# Designing a minibinder against an archaeal riboflavin kinase

The target is an archaeal riboflavin kinase, the enzyme that phosphorylates riboflavin to make FMN. The site is a patch of strands and loops beside the end of a helix, where nonpolar side chains and glycines lie among charged residues.

Target sequence: MRSLEITKDLRSYFFILYKLAELGARDRTVKLSTGFIAEKLNLSQQTVSRQLIELERKGWIRRTAAREGSLIRLTEAGEAQLRAVHSALDALFEEKRPISIMIEGVVFSGLGEGAYYITRKRYREQFIEKLGFDPYPGTLNLKLVSEYDIQMRRELDARPGVDIEGFRDENRTYGPVKCFPARINGREDGEVVLALRTHYNSSVIEIISPHYLRGALKLKDGNKVKVEVFLREI

Starting binder, 81 residues: MSEEEENRENAGRINFALRRSFGYGREGIRVSYDEEEEAYVLHVKEVTEALLEAMRRRGFEFEVRENKIIFSKETQERLLR

The two are predicted to dock like this:
């Protein structure tokens, strides 16, 4: 994020420069009186007159005397001052755009393995604590067909995600899971979950969500789905 | 759908809306429905002025009680859009 340098001049003259631009002096030469400008800035005419002299001296405006006022236009240098503040404000208010990859897959039905695993108490508690939502008891399963999509899926293996710790109960060992936020068909939110159980899951994507995704998106086996997967910055 | 299921789903929707707004790399965003407050609540490990300022910049209306941020009805409706 680029920090705005607040010079003495910018501090002193930003608001009059902004007001002149708002009154049209950025786009064209405008006739303005000191009294009118003073009213708009809630300043004395003496203060405005002094500020206009300084703006002209700094080369931030061009000013020509006219009957009952001045003809005023911002210069390139004056406009640059406003653009520096605009850029800094944009950076402050900018919502971060997350890095993402797009994966396309085909819906298929499993044997209920996803639902079984995500409903384990020790997994579910971590989903709530670490992902912040309590998932619908089931997964949307996608089979990746194209080599491009399989390669994109493989990139997730190398990326940091949200880690769900594995555990052991009396009958089974449950592996760690890595999770990435996702947007499905541009409409619904979910979390891609990488079950780190086998080396051969690179052609399958499992997605959990607060919602029943097949119902919400009216999906059936064989339908194509686009998944935007959001990544952490390294 | 039961009221409990709806509240769970809506809390999830608000969770994702906040994660989109603050960035998906930000951890510690957990939302649930609080029956006592009759509102969706963001749970945080620590309420910081930076977090509150970030929420105000986004136009969110809320109250703070300990480690809970309680959204106004208007803010909840906006987040559920």
């Amino acid at each position: 994020m680029r920090s705005l340098e607040i010079t003495k001049d910018l501090r002193s003259y930003f608001f009059i420069l902004y007001k002149l631009a708002e009154l049209g002096a950025r786009d064209r030469t405008v006739k303005l009186s000191t009294g009118f400008i003073a009213e708009k800035l809630n300043l004395s005419q003496q203060t405005v007159s002094r500020q206009l002299i300084e703006l002209e001296r700094k080369g931030w405006i061009r000013r020509t005397a006219a009957r009952e006022g001045s003809l005023i236009r911002l210069t390139e240098a004056g406009e640059a001052q406003l653009r520096a503040v605009h850029s800094a404000l944009d950076a402050l208010f900018e919502e971060k755009r997350p890095i993402s990859i797009m994966i396309e897959g085909v819906v298929f039905s499993g044997l209920g393995e996803g639902a079984y695993y995500i409903t384990r108490k020790r997994y579910r508690e971590q989903f709530i604590e670490k992902l912040g939502f309590d998932p619908y008891p089931g997964t949307l399963n996608l089979k990746l067909v194209s080599e491009y999509d399989i390669q994109m899926r493989r990139e997730l293996d190398a990326r940091p995600g949200v880690d769900i710790e594995g555990f052991r109960d009396e009958n089974r060992t449950y592996g760690p899971v890595k999770c990435f936020p996702a947007r499905i068909n541009g409409r619904e939110d979910g979390e891609v979950v990488l079950a780190l159980r086998t080396h051969y899951n690179s052609s399958v994507i499992e997605i959990i969500s607060p919602h029943y995704l097949r119902g919400a998106l009216k999906l059936k086996d064989g339908n194509k789905v686009k998944v935007e997967v959001f990544l952490r910055e390294i | 759908m039961s009221e409990e299921e709806e509240n769970r789903e809506n809390a999830g929707r608000i969770n994702f809306a906040l994660r989109r707004s603050f960035g998906y790399g930000r951890e510690g965003i957990r939302v649930s429905y609080d029956e006592e407050e009759e509102a969706y609540v963001l749970h945080v490990k620590e309420v910081t002025e930076a977090l509150l300022e970030a929420m105000r910049r986004r136009g969110f209306e809320f109250e703070v009680r300990e480690n809970k941020i309680i959204f106004s009805k208007e803010t909840q409706e906006r987040l559920l859009r």

All structures and binding outcomes here come from computational prediction, and none has been measured experimentally.

The starting binder, which is the first lead, meets the site mainly through its first helix. Its Phe16 rests against target Phe133, Asp189, Gly190 and Pro210, while its Arg19 and Arg20 form salt bridges with target Glu191 and Asp189, respectively.

## The first helix and the loop after it

Mutant 1 has tyrosine in place of Gly25, lysine in place of Arg30 and glutamate in place of Arg57. It is a poorer predicted binder than the starting design. In the binder's first strand, Arg30 lies against target Ile128 and Gly132, whereas the shorter lysine finds no lasting partner. The new tyrosine only grazes target Val162, as the glutamate does target Glu95 and Lys96. The binder also shifts, and its Arg8 loses hydrogen bonds to the target backbone at Asp134 and Pro210. Trading firm contacts for glancing ones probably explains the loss.

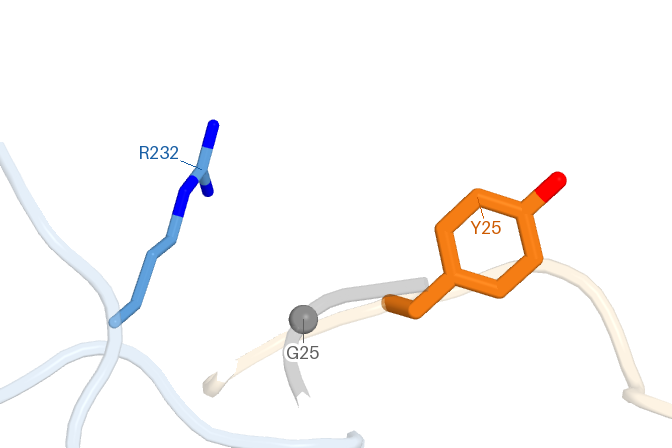
Tyrosine in place of Gly25 near target Arg232, with the old residue in gray, the new side chain in orange and the target in blue. Each close-up shows one of several predicted models, with close polar atoms joined by dashes; some don't hold up in repeat predictions, and the text doesn't count them.

Mutant 2 puts phenylalanine in place of Gly12, arginine in place of Ser21, proline in place of Tyr24 and isoleucine in place of Arg26. It is expected to be a stronger binder and becomes the current lead. In a shifted pose, Phe12 sets a ring against target Pro210, which glycine hardly reaches, and Arg21 pairs with target Glu95. Where Tyr24 meets target Pro98, Pro181 and Phe230, Pro24 nestles among target Gly161, Phe180, Pro181, Leu231 and Arg232. Position 26 has no stable contact before or after.

The binder's Arg20 gains packing against target Arg183 and Phe230, and its Glu27 against target Val162. Its Arg8 loses the same hydrogen bonds as in mutant 1, so these appear dispensable. Added nonpolar contact and a loop stiffened by proline may both help, but no single mutation can be credited.

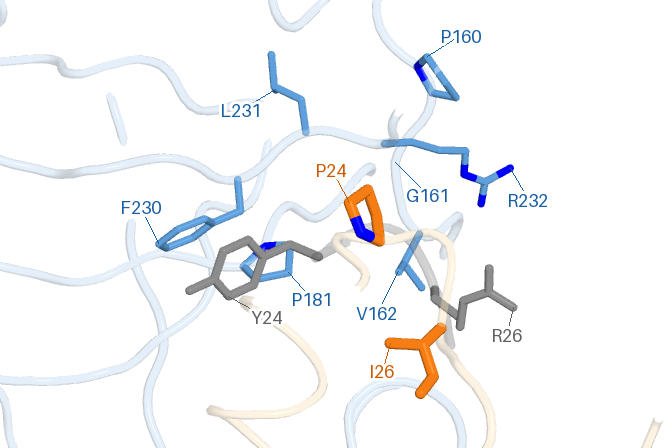
Proline in place of Tyr24 and isoleucine in place of Arg26, with the binders overlaid near target Gly161, Pro181, Leu231 and Arg232.

Mutant 3 carries tyrosine in place of Phe12, leucine in place of Phe16, lysine in place of Arg21 and lysine in place of Pro24. It is a far poorer predicted binder than the current lead. It cannot be placed reliably on the target, so its contacts are unknown. Three nonpolar contacts change together, and a flexible, charged lysine may be ill suited to the proline's niche beside target Arg232.

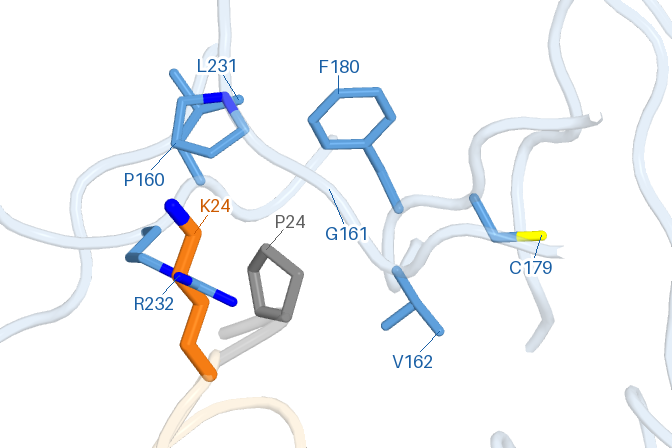
Lysine in place of Pro24, with the binders overlaid near target Gly161, Phe180, Leu231 and Arg232.

With methionine in place of Glu9, glutamate in place of Arg19, and threonine in place of both Glu27 and Ile29, mutant 4 is expected to be a much weaker binder. No dependable complex emerges. In the current lead, Glu9 hydrogen-bonds to target His211 and Arg19 pairs with target Glu191. Reversing the charge at position 19 would bring two carboxylates together, a plausible cause among the four changes.

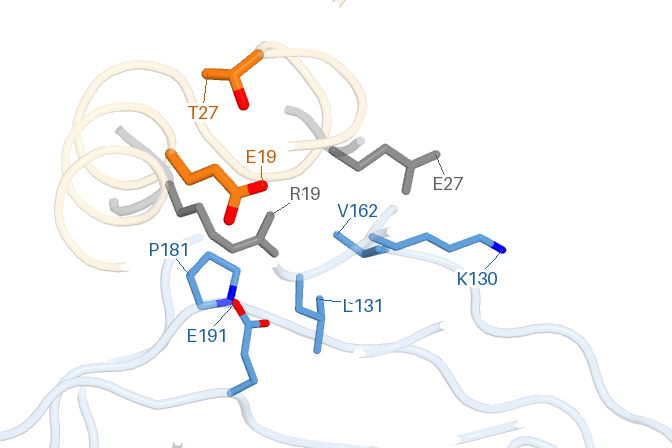
Glutamate in place of Arg19 and threonine in place of Glu27, near target Leu131, Val162, Pro181 and Glu191.

Mutant 5 introduces phenylalanine in place of Glu9, tyrosine in place of Phe16, valine in place of Pro24 and tryptophan in place of Glu27. The result is a far poorer predicted binder, with an uncertain position on the target. Phenylalanine cannot keep the hydrogen bond to target His211, and the added hydroxyl at position 16 might crowd target Asp189 and Gly190.

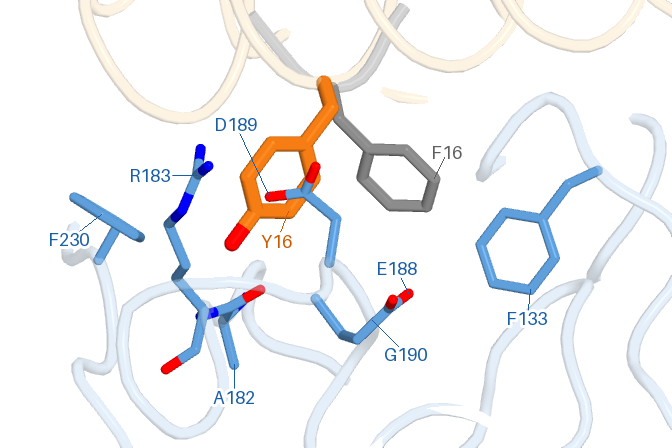
Tyrosine in place of Phe16, with the binders overlaid near target Phe133, Arg183, Asp189 and Gly190.

## The middle of the helix and its surroundings

Mutant 6 has leucine in place of Asn15. It is a better predicted binder and takes over as the current lead. Asparagine hydrogen-bonds to the backbone of target Leu131, whereas leucine lies against target Gly132 and Phe133. As the only mutation, it earns the credit. Covering this nonpolar surface is probably worth more than a hydrogen bond that water could also supply.

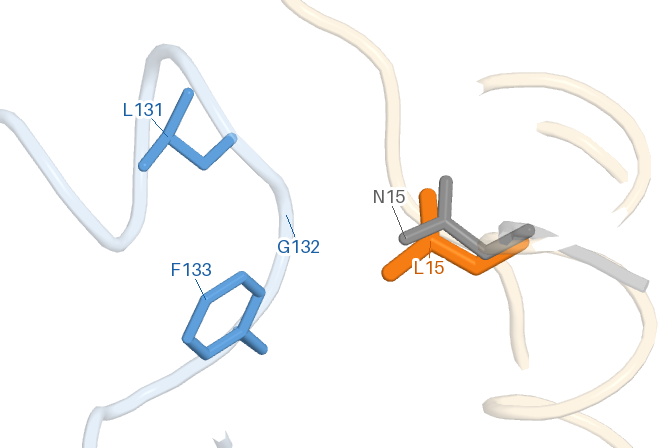
Leucine in place of Asn15, beside target Leu131, Gly132 and Phe133.

Mutant 7 combines aspartate in place of Glu9, leucine in place of Phe16, glycine in place of Arg19 and methionine in place of Lys45. A much weaker binder is expected, and its placement is unresolved. The mutations remove the binder's half of two salt bridges, Arg19 to target Glu191 and Lys45 to target Glu129. Glycine may also loosen the helix, while leucine offers target Phe133 less surface than a ring does.

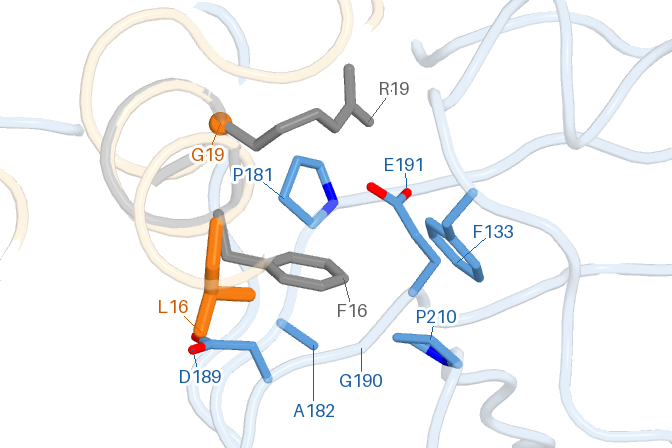
Leucine in place of Phe16 and glycine in place of Arg19, with the binders overlaid near target Phe133, Pro181 and Glu191.

In mutant 8, tryptophan stands in place of Arg19, and glutamine in place of both Ile29 and Arg30. This is a far poorer predicted binder, without a trustworthy pose. The current lead's Ile29 and Arg30 only brush the target around Gly132, so suspicion falls on position 19. Tryptophan might cover target Pro181, but it has no charge to offer target Glu191.

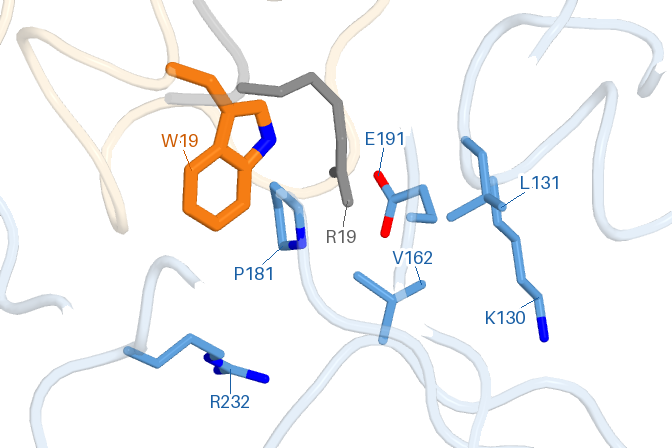
Tryptophan in place of Arg19, near target Leu131, Pro181 and Glu191.

Mutant 9 has methionine in place of Phe16, tyrosine in place of Arg20 and asparagine in place of Pro24. It is expected to be a much weaker binder. In a shifted pose, Met16 reaches target Pro181 but gives up target Phe133 and Pro210. Asn24 touches target Pro160 and Gly161, losing the proline's contacts with target Pro181, Leu231 and Arg232. Tyr20 exchanges the salt bridge to target Asp189 for hydrogen bonds to that residue and to the backbone of target Ala182. The binder's Phe12 gains target Phe133, Asp189 and His211. These new contacts apparently cannot replace the original packing and charge pairing.

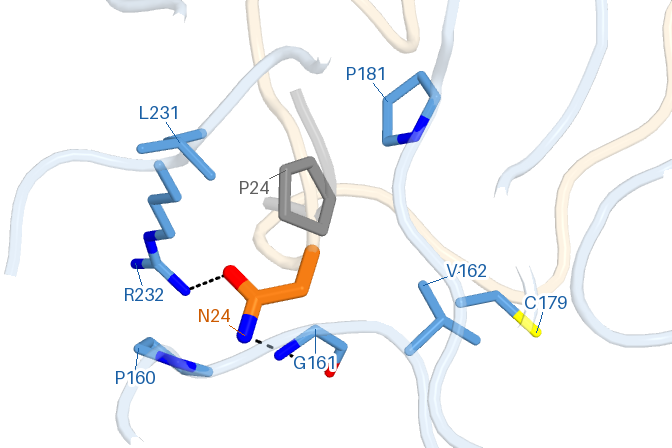
Asparagine in place of Pro24, near target Pro160, Gly161, Pro181 and Leu231.

Mutant 10 puts leucine in place of Phe16, arginine in place of both Pro24 and Glu27, and phenylalanine in place of Tyr40. It is a far poorer predicted binder, with no convincing placement. Besides losing the ring at position 16, it adds two positive charges to a loop that sits near target Arg232, which may repel them. The binder's Tyr40, in the second strand, has no stable target contact to lose.

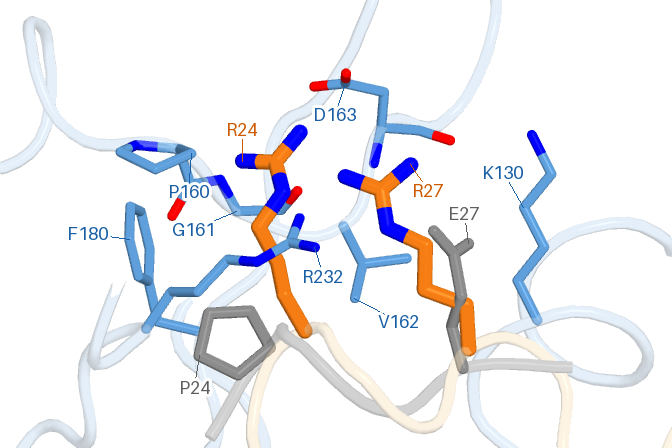
Arginine in place of Pro24 and Glu27, with the binders overlaid near target Lys130, Val162, Asp163 and Arg232.

Glutamine in place of Phe16, methionine in place of Arg21 and isoleucine in place of Glu27 make mutant 11, which is expected to be a much weaker binder. Its contacts cannot be assigned. In the current lead, Arg21 no longer holds a target partner and Glu27 rests only on target Val162. The likeliest problem is a polar amide where a ring meets target Phe133 and Pro210.

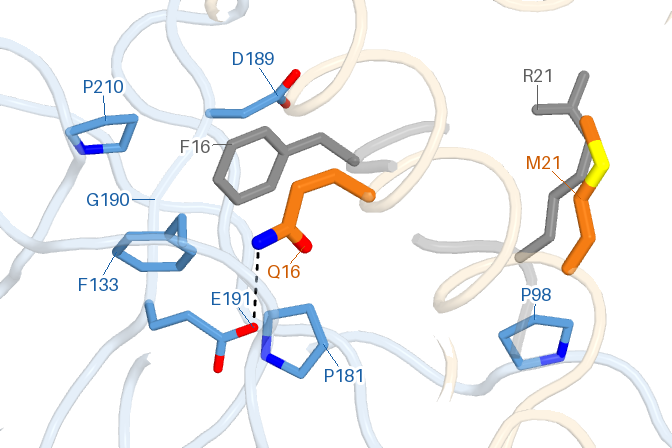
Glutamine in place of Phe16 and methionine in place of Arg21, with target Pro98, Phe133, Asp189 and Pro210.

Mutant 12 carries arginine in place of Phe16, valine in place of Arg19, methionine in place of Ile29 and histidine in place of Arg58. It is a far poorer predicted binder, and its pose is unreliable. Position 16 would bring a charge onto partly nonpolar surface, while valine cannot pair with target Glu191. The other two positions have little contact to forfeit.

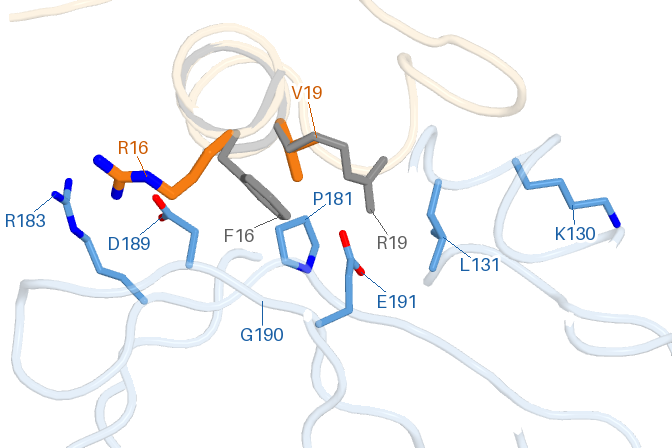
Arginine in place of Phe16 and valine in place of Arg19, with the binders overlaid near target Pro181, Asp189 and Glu191.

Mutant 13 has isoleucine in place of Phe16, alanine in place of Pro24, serine in place of Ile29 and valine in place of Arg58. The expectation is a much weaker binder, with no well-defined complex. Positions 16 and 24 both stay nonpolar, which suggests that shape matters too: isoleucine lacks the flat ring, and alanine lacks proline's backbone constraint. The other mutations could also disturb the binder's fold.

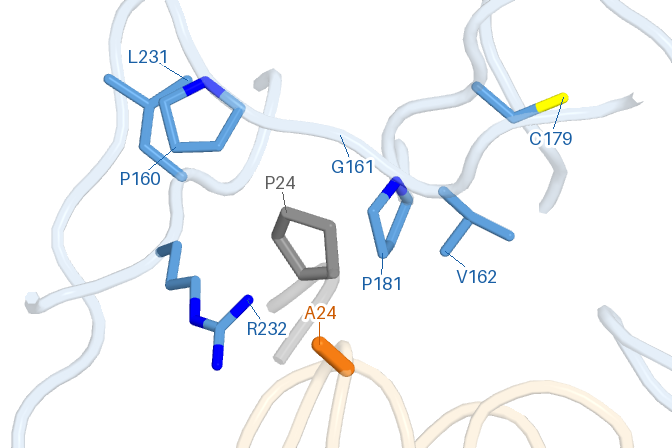
Alanine in place of Pro24, with the binders overlaid near target Gly161, Pro181, Leu231 and Arg232.

## The rim of the interface and beyond

Mutant 14, with arginine in place of Asn7, is predicted to bind about as well as the current lead, which stays. Neither side chain at this early position in the first helix holds a contact with the target.

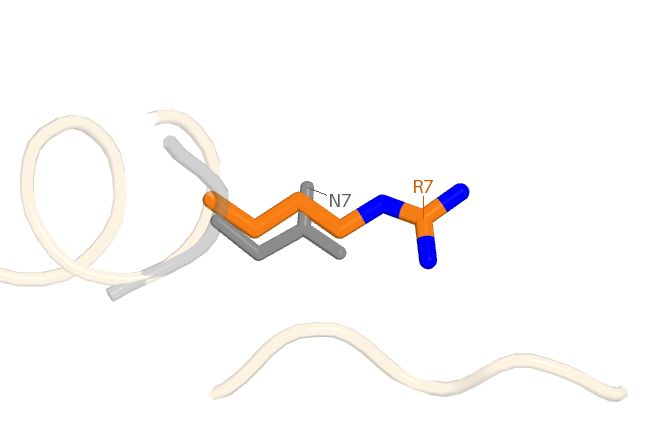
Arginine in place of Asn7, with no target residue close enough to draw.

Mutant 15 has arginine in place of Lys73. Predicted binding is essentially unchanged, and the mutation is not kept. The swap preserves a positive charge in the third helix, away from the target. A salt bridge appears between binder Arg58 and target Glu233, without evident benefit.

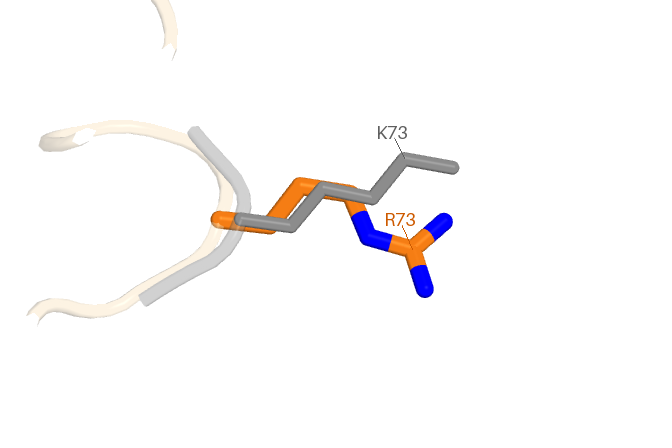
Arginine in place of Lys73, with no target residue within drawing range.

Mutant 16 puts leucine in place of Glu3, alanine in place of Arg21 and leucine in place of Met55. It is a better predicted binder and becomes the current lead. None of these positions touches the target steadily before or after, so contacts do not explain the gain. All three lie in helices, which leucine and alanine suit, so an effect on the binder's own fold is possible.

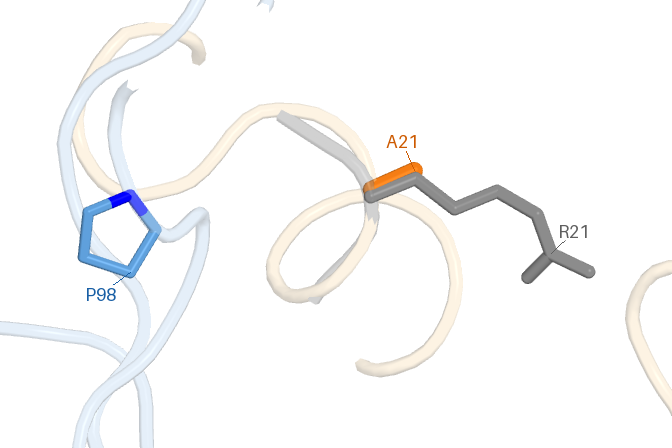
Alanine in place of Arg21, near target Pro98.

## The whole interface

Mutant 16 is the best design overall and a far better predicted binder than the start. It carries the substituted residues Leu3, Phe12, Leu15, Ala21, Pro24, Ile26 and Leu55.

Final sequence: MSLEEENRENAFRILFALRRAFGPGIEGIRVSYDEEEEAYVLHVKEVTEALLEALRRRGFEFEVRENKIIFSKETQERLLR

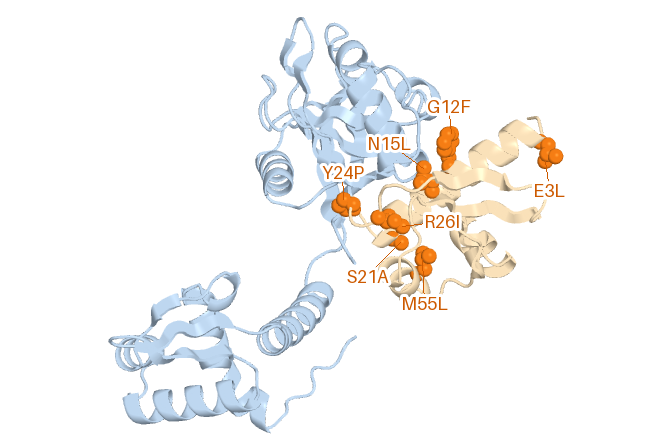
The final complex, with the target in pale blue, the binder in pale orange and side chains that differ from the start as orange spheres.

The predictions favor a nonpolar helical face, with binder Phe12, Leu15 and Phe16 covering target Gly132, Phe133, Gly190 and Pro210. They also favor a compact proline at binder position 24, tucked among target Gly161, Pro181 and Leu231. Around these, the favored design retains complementary polar groups: Arg19 for target Glu191, Arg20 for target Asp189, Lys45 for target Glu129 and Glu9 for target His211. In the binder's loop, Glu27 rests on target Val162, and Gly28 makes a backbone hydrogen bond with target Lys130.

The predictions disfavor replacing the binder's Phe16, Arg19 or Pro24. Every mutant that does so is a far poorer predicted binder, although each carries other mutations too. The favored approach is to preserve that ring, that positive charge and that rigid loop residue, and to extend nonpolar packing beside them.